The binder covers a surface of phosphoribosylpyrophosphate synthetase from Bacteroidota that runs from a helix across neighboring strands and into the surrounding loops. It is a 94-residue minibinder that meets this surface with its first and third helices. Every structure and every effect on binding described here rests on computation, not on experiment.

Target sequence: METNNFDTLSEAMNALTKDGFTEDFKAGKEHIVGLYSKNEYHPSQLKIIKSFRFEGMTNPSDQANLYAIIADDQSKGTLTLSYSAESDQNEELIKQIPMSQE

Starting binder sequence: SKRDEREIRGLYNYQKNRLTRYFKVYADPNSPEEKQIADALLAKFEKDFLAELEKVKNKPAKRRQAKVRAFLLRKFDELAEEFEKQVEALRASQ

The two are predicted to dock like this:
């Protein structure tokens, strides 16, 4: 990943995919789950190594956050959080994921 | 604008690739029936995306992007679940 400044969400997602972040993480009620592996993770087993925020116009529900995540088992993936009314991801669980310090 | 249209296409292409990869991983590679289900749901994904674009065509560009983004994320979950449901029903019937 050559830069951490992207103008759009799709550019960021494509760059992460090219850098091997191909798992899809989703925050369920009690665990974060990888779509392909079906593995369940406690937040302490994950690290957010980069985060991106993409603002909407004036409506907060237009915002999206994109997190690049590496798990203890070396799985690399992304978690996208949209603030639309239809999202049911557990934001409190996502908040528990530590940020990588390098 | 041209930049906004590129972003909408990029969002769609990304989710289509995610869905295609998920179907490939979940499906039995030796089952033409499961492949047919995957192909049908990918066609439905495109049809539903084009309908959403028409529905939001008159909104400001950033509003359109936000609505398309939310739609695609929801639709991915819906079609992934539907694929699993149809595949498992097929396997149970065999």
């Amino acid at each position: 990943m050559e830069t951490n400044n992207f103008d759009t969400l799709s550019e960021a997602m494509n760059a992460l995919t090219k850098d091997g972040f191909t798992e899809d993480f989703k925050a369920g009620k009690e665990h974060i789950v990888g779509l392909y592996s079906k593995n369940e993770y406690h937040p302490s087993q994950l690290k957010i190594i980069k985060s991106f925020r993409f603002e909407g116009m004036t409506n907060p529900s237009d915002q999206a956050n994109l997190y690049a995540i590496i798990a203890d088992d070396q799985s690399k993936g992304t978690l996208t959080l949209s603030y639309s009314a239809e999202s049911d991801q557990n934001e409190e669980l996502i908040k528990q994921i530590p940020m990588s310090q390098e | 604008s041209k930049r906004d249209e590129r972003e909408i296409r990029g969002l769609y292409n990304y989710q289509k690739n995610r869905l295609t990869r998920y179907f490939k991983v979940y499906a039995d590679p030796n089952s033409p029936e499961e492949k047919q289900i995957a192909d049908a749901l990918l066609a439905k994904f495109e049809k539903d995306f084009l309908a959403e674009l028409e529905k939001v065509k008159n909104k400001p560009a950033k509003r359109r992007q936000a609505k398309v983004r939310a739609f695609l994320l929801r639709k991915f979950d819906e079609l992934a679940e539907e694929f699993e449901k149809q595949v498992e029903a097929l396997r149970a019937s065999q």

At the start, binder helix 1 runs from target L9, S10 and M13 past D24 to L35 and Y36. Helix 3 runs from target M57 and D62 across T80 to K26 and K38. Each variant is made from, and compared with, the parent sequence, meaning the best design up to that point. All swaps are in the binder.

## Variant 1: A66S

In the prediction, A66S appears inconsequential for binding. Binder A66, in helix 3, rests against target D62. Serine keeps that contact and adds a hydrogen bond to the same residue, which may do little more than replace bonds to water. The swap is not kept.

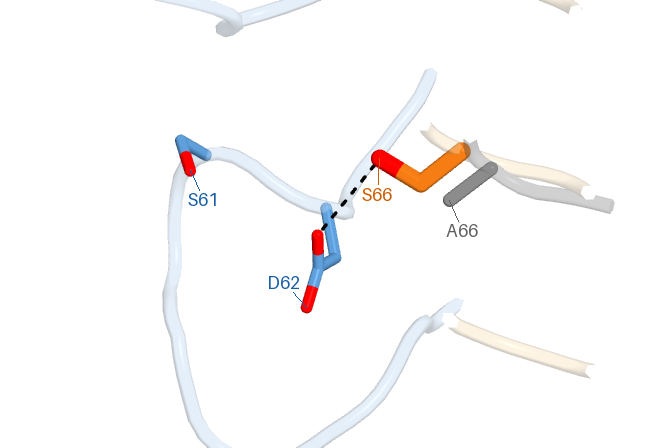
A66S beside target S61 and D62, with the old side chain in gray, the new one in orange and target residues in blue. In every panel, a dashed line is a polar contact in that particular model; some don't hold up in repeat predictions, and the text doesn't count them.

## Variant 2: R21Y

The swap modeled here is R21Y, and it appears to impair binding. In helix 1, binder R21 hydrogen-bonds to the backbone of target T22 and lies against target Y36. The variant cannot be placed reliably on the target, so loss of these contacts is only a plausible explanation. R21 stays.

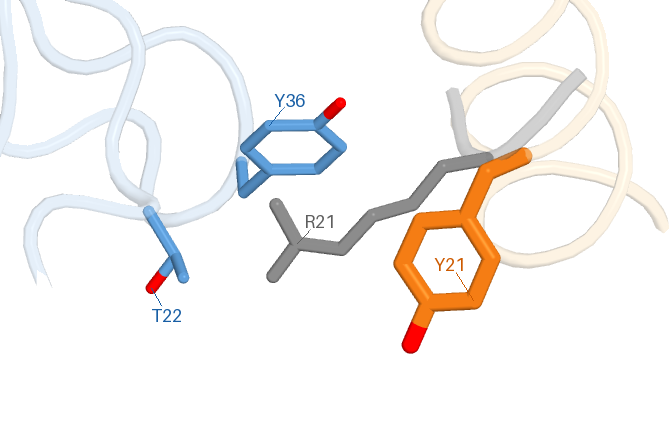
R21Y with target T22 and Y36.

## Variant 3: R21W

For R21W, the predicted outcome is a loss of affinity. Again the model gives no trustworthy bound arrangement. That both aromatic residues fall short suggests that a rigid ring cannot stand in for arginine, whose flexible chain lies along target Y36 while also reaching the backbone of target T22. The parent sequence is unchanged.

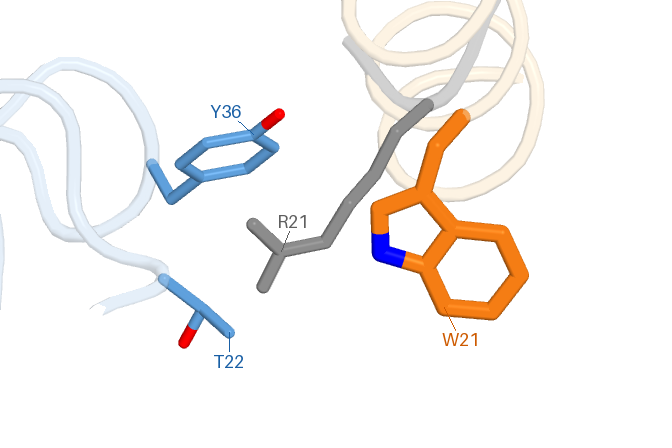
R21W with target T22 and Y36.

## Variant 4: A66K

Relative to the parent sequence, A66K weakens the predicted association with the target. Lysine could in principle pair with target D62, which the alanine touches, but the modeled complex is too uncertain to assign contacts. Since serine is tolerated, the position may have room only for a small residue. A66 is retained.

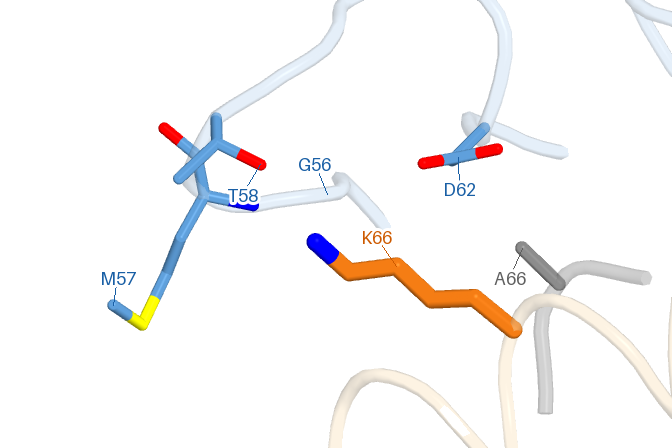
A66K with target G56, M57, T58 and D62.

## Variant 5: F76K

In the model, the F76K variant looks like a far better binder than the parent sequence. Binder F76, in helix 3, leans on target L35, whereas lysine forms a salt bridge with target D24. In helix 1, binder R18 gains hydrogen bonds to target T78 and the E23 backbone, and binder Y22 settles against target K38, although binder V25 leaves target Y36.

Complementing the acidic side chain seems to be worth more here than the hydrophobic contact it replaces. F76K is carried forward.

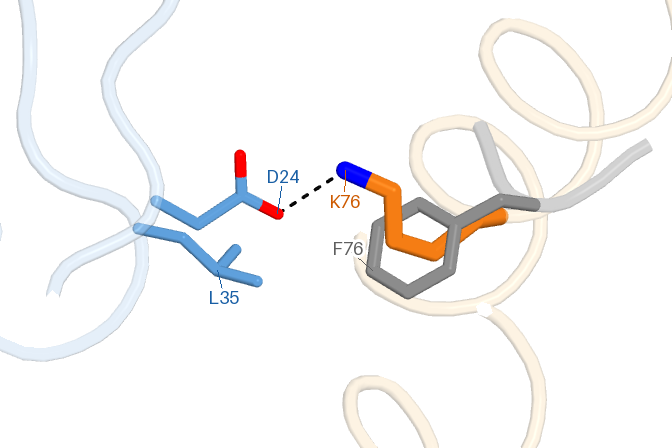
F76K with target D24 and L35.

## Variant 6: R18L

R18L is predicted to make the design a far tighter binder than the parent sequence. Leucine gives up the arginine's salt bridge with target D24 and its hydrogen bonds to target T78 and the E23 backbone. It still lies against target D24 and keeps a backbone hydrogen bond to target Y36, and binder V25 returns to that tyrosine.

The contacts alone do not explain so large a gain. With binder K76 already paired to target D24, a second positive charge may be redundant and costly to strip of water, while leucine covers the site without that penalty. R18L joins F76K in the parent sequence.

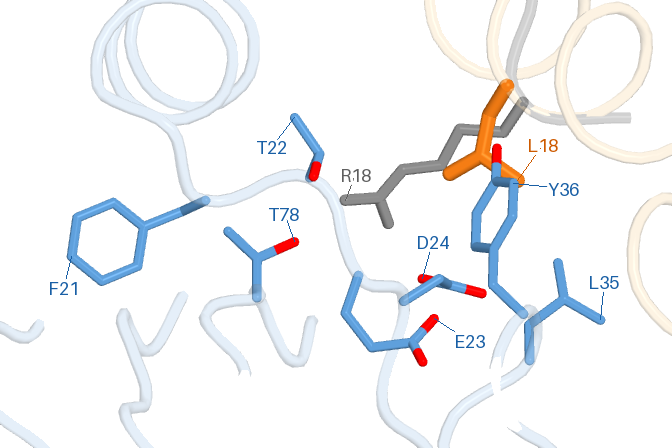
R18L with target T22, E23, D24, L35, Y36 and T78.

## Variant 7: G10N

G10N appears to be of no consequence for predicted binding. Binder G10, in helix 1, only grazes target S10, and asparagine does the same. Its amide could form hydrogen bonds but finds no steady partner on the target. The swap is not adopted.

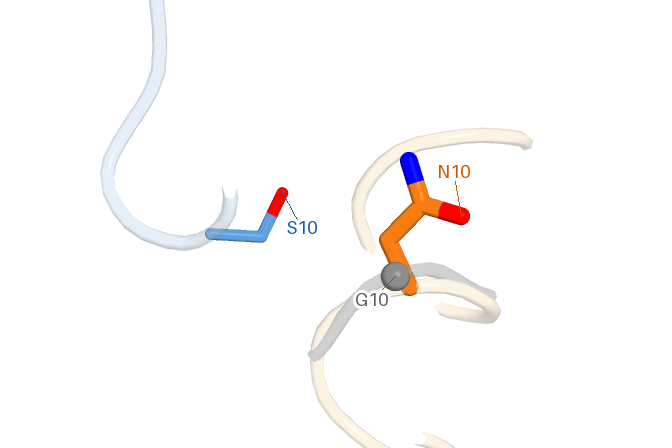
G10N with target S10.

## Variant 8: A70G

Here A70G is modeled, and it appears to leave binding unaffected. In helix 3, alanine and glycine alike make only glancing contact with target S82, S84 and E86, so the methyl group probably contributes little. Binder R69 gains a hydrogen bond to target S82, with no evident benefit. A70 stays.

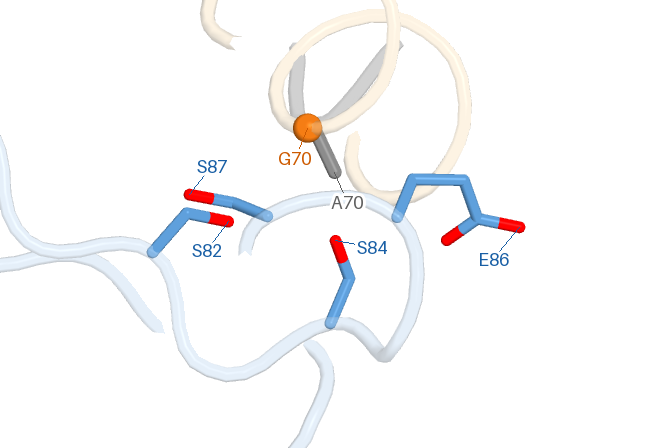
A70G with target S82, S84, E86 and S87.

## Variant 9: R69Y and A70Y

For R69Y with A70Y, the predicted outcome is a large loss of affinity. Binder R69, in helix 3, touches target L9 and A64 and hydrogen-bonds to the backbone of target D62 and Q63. Binder Y69 instead meets target L9, M13 and T80, bonding to the threonine, while binder Y70 takes over the backbone bonds and presses on target D62, A64, S82 and S84.

Farther away, binder Y14, V25 and K62 lose contact with target N14, Y36 and M57, respectively. Adjacent bulky rings may shift the rest of the binder out of position, although neither swap can be blamed separately. Both are dropped.

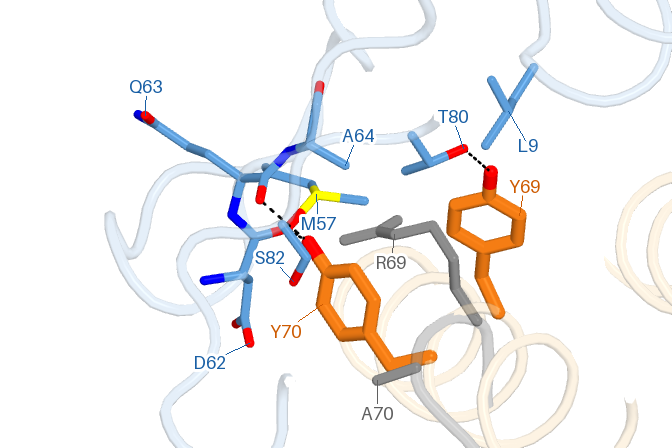
R69Y and A70Y with target L9, M57, D62, Q63, A64, T80 and S82.

## Variant 10: Y14M

Compared with the parent sequence, Y14M greatly weakens the modeled association. Binder Y14, in helix 1, lies against M13 and N14 of the target helix and hydrogen-bonds to target T17. Methionine preserves the packing but not the bond. The site therefore seems to reward a broad ring carrying a polar group, and Y14 is retained.

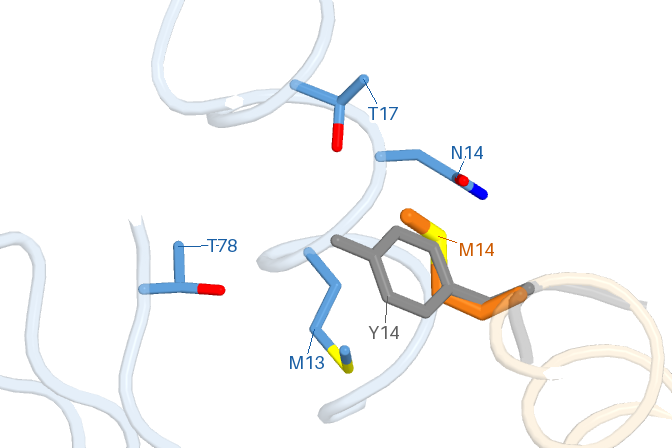
Y14M with target M13, N14, T17 and T78.

## Variant 11: R63K

As modeled, the R63K variant looks like neither a better nor a worse binder than the parent sequence. In helix 3, lysine keeps the arginine's salt bridge with target D62 but loses its packing against target N59 and D62. Charge may matter more than shape at this position. The swap is not kept.

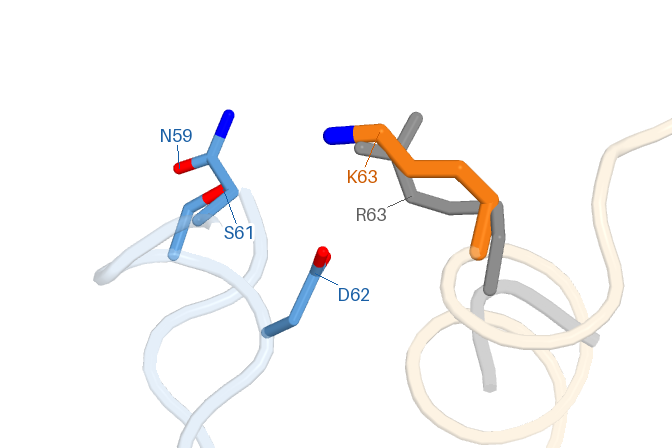
R63K with target N59, S61 and D62.

## Variant 12: R69L and E84D

Together, R69L and E84D are expected to give a tighter binder than the parent sequence. Binder L69 gives up the arginine's bonds to the backbone of target D62 and Q63 and sits against target L9 and T80, whose nonpolar groups plausibly suit leucine. Farther along helix 3, the shorter D84 maintains the salt bridge with target K38.

Contacts around target Y36 also change: binder L18 and Y26 now lie against it, Y26 bonds to its backbone, and binder V25 withdraws. Neither swap is tested alone, so the gain belongs to the pair, and both are carried forward.

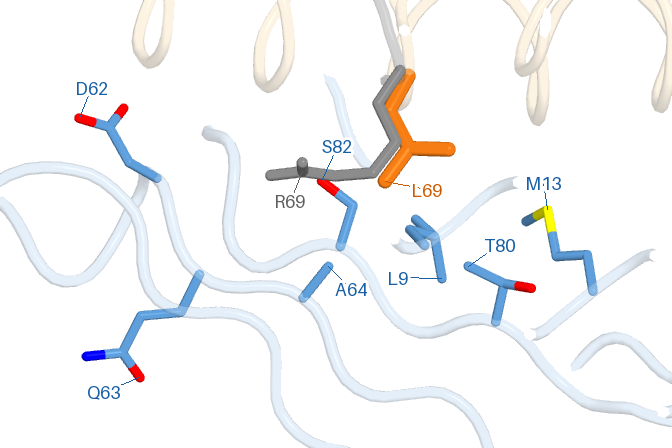
R69L with target L9, M13, D62, Q63, A64, T80 and S82.

## Variant 13: D77P

D77P appears inconsequential for computed binding. Binder D77, in helix 3, forms a salt bridge with target K26 but also sits near the like charge of target D24. Proline still touches the lysine while removing both the attraction and the repulsion, which may roughly cancel. Its usual tendency to disturb helices brings no evident net penalty. D77 stays.

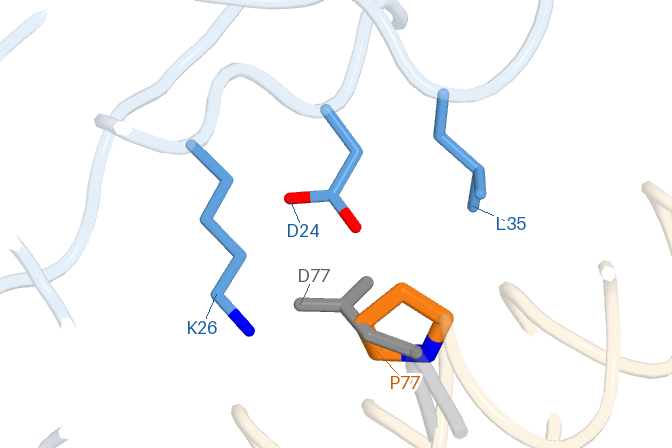
D77P with target D24, K26 and L35.

## Variant 14: A70S

The modeled swap is A70S, and it appears to leave binding as it was. Serine only brushes target S82, S84 and A85, much as alanine skims the same stretch, and its hydroxyl makes no steady bond to the target. Binder L69 gains contact with target S82, while binder K62 loses target G56. The parent sequence stands.

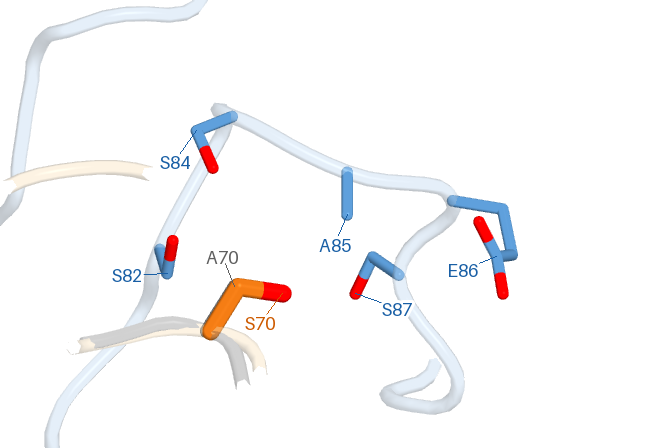
A70S with target S82, S84, A85, E86 and S87.

## Variant 15: A70P

For A70P, the prediction is essentially no change in affinity. The proline ring sits more firmly than alanine against target S82, S84 and E86, and binder R3 and E7 add packing against target T8 and S10, respectively. These contacts may be worth little, or strain in helix 3 may offset them. The swap is not adopted.

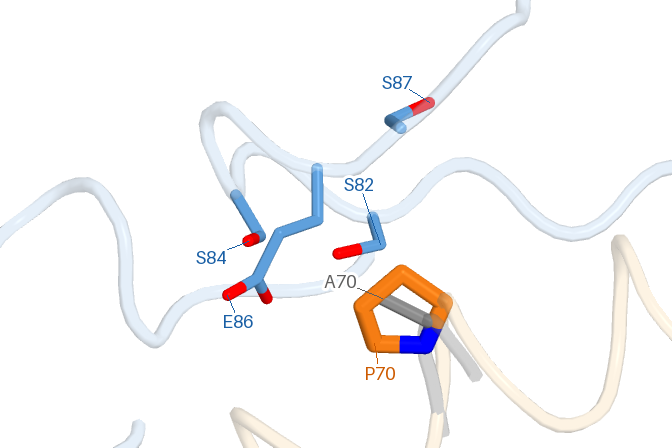
A70P with target S82, S84, E86 and S87.

## Variant 16: Y14W and L19Y

Relative to the parent sequence, Y14W with L19Y weakens the predicted association. Tryptophan reproduces the tyrosine's contacts with target M13 and N14 and its hydrogen bond to target T17. Binder position 19, also in helix 1, has no lasting contact with the target before or after the swap.

Elsewhere, binder R21 gains a bond to target Y36, but binder Y22 and D77 lose packing against target K38 and K26, respectively. Either larger residue could alter how the helices sit, and the contacts do not identify which. Neither is kept.

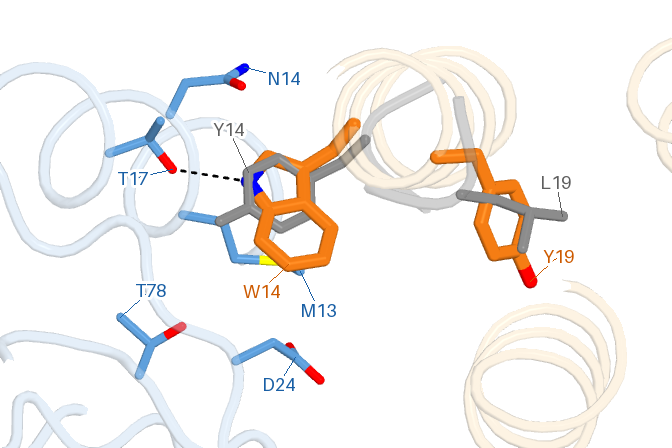
Y14W and L19Y with target M13, N14, T17, D24 and T78.

## Variant 17: L11F and Y22I

In the model, the variant carrying L11F and Y22I looks like a far worse binder than the parent sequence. Both positions are in helix 1. Binder F11 covers target L9 and S10, as leucine does. Binder I22 still reaches target L35 and Y36 but loses the tyrosine's packing and hydrogen bond with target K38, and binder L18 loses its hold on target Y36.

These changes suggest that isoleucine is too short and nonpolar for this site, although a cost from the bulkier F11 cannot be excluded. Both swaps are dropped.

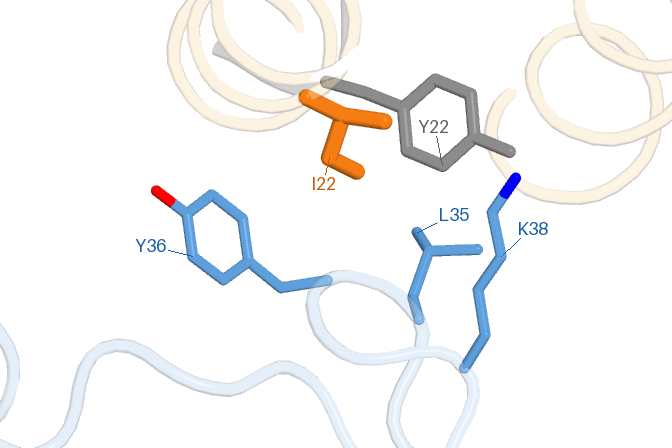
Y22I with target L35, Y36 and K38.

## Variant 18: L18V and A70S

L18V with A70S is expected to make binding neither tighter nor looser. Valine keeps the leucine's contacts with target D24 and Y36, including the backbone hydrogen bond, and binder S70 now bonds to the backbone of target S87. Because A70S alone is neutral, a smaller aliphatic residue is probably adequate at binder position 18. The parent sequence is unchanged.

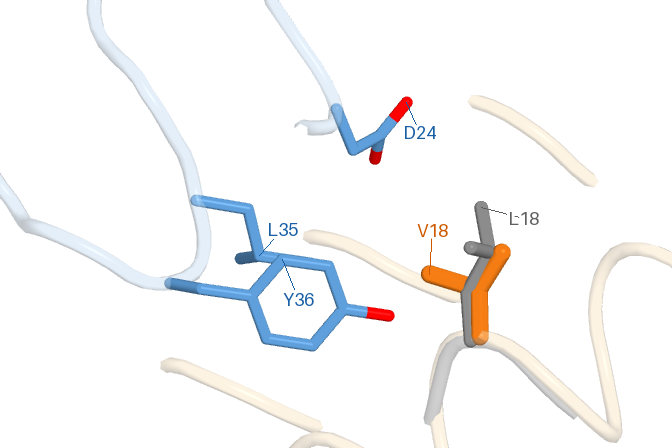
L18V with target D24, L35 and Y36.

## Variant 19: L19G and D77S

L19G with D77S appears to make little difference to predicted binding. Binder position 19 again has no stable target contact. Binder S77 replaces the salt bridge to target K26 with a hydrogen bond and removes the negative charge near target D24. As with proline, lost attraction and relieved repulsion may balance, although the effect of L19G is not separated. Neither swap is kept.

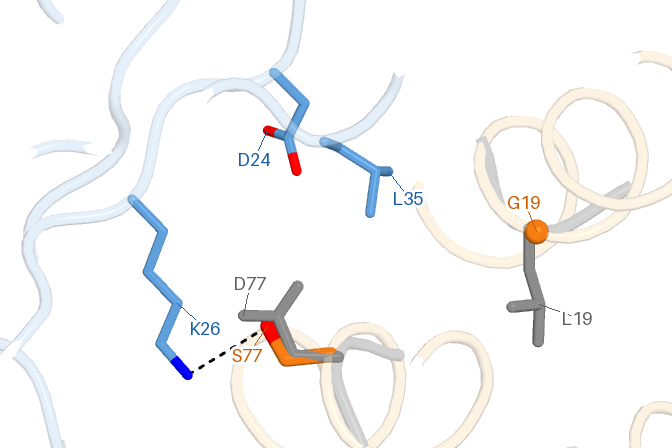
D77S and L19G with target D24, K26 and L35.

## The resulting design

The best design overall carries R18L, R69L, F76K and E84D. Its interface is modeled with confidence, and it is predicted to bind far better than the starting sequence.

Final binder sequence: SKRDEREIRGLYNYQKNLLTRYFKVYADPNSPEEKQIADALLAKFEKDFLAELEKVKNKPAKRRQAKVLAFLLRKKDELAEEFDKQVEALRASQ

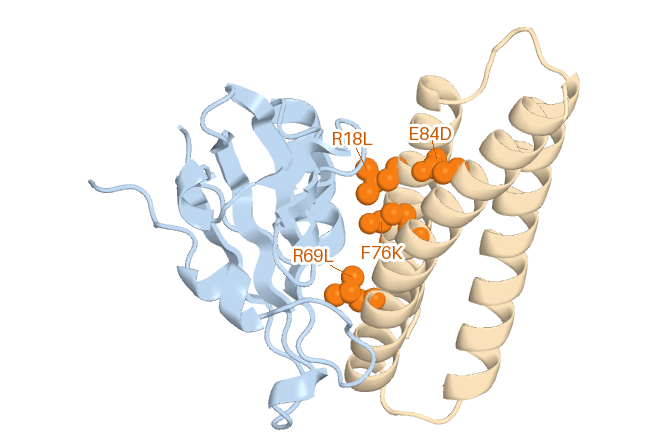
The final complex, with the target in pale blue, the binder in pale orange and side chains that differ from the start as orange spheres.

The predictions most clearly favor a particular arrangement around target D24: lysine at binder position 76 to supply the charge and, with that in place, an aliphatic residue at position 18. In helix 1 they also favor Y14 against target M13, N14 and T17, and R21 between target T22 and Y36. Support for binder Y22 and D84 at target K38, and for binder L69 on target L9 and T80, comes only from paired swaps. Near target D62, a small residue at binder position 66 and either arginine or lysine at 63 serve well.

Binder positions 10, 70 and 77 tolerate the single swaps tried but offer no predicted gain. The predictions disfavor aromatic residues at binder position 21, lysine at 66 and methionine at 14, along with the combinations Y14W with L19Y, L11F with Y22I, and adjacent tyrosines at 69 and 70.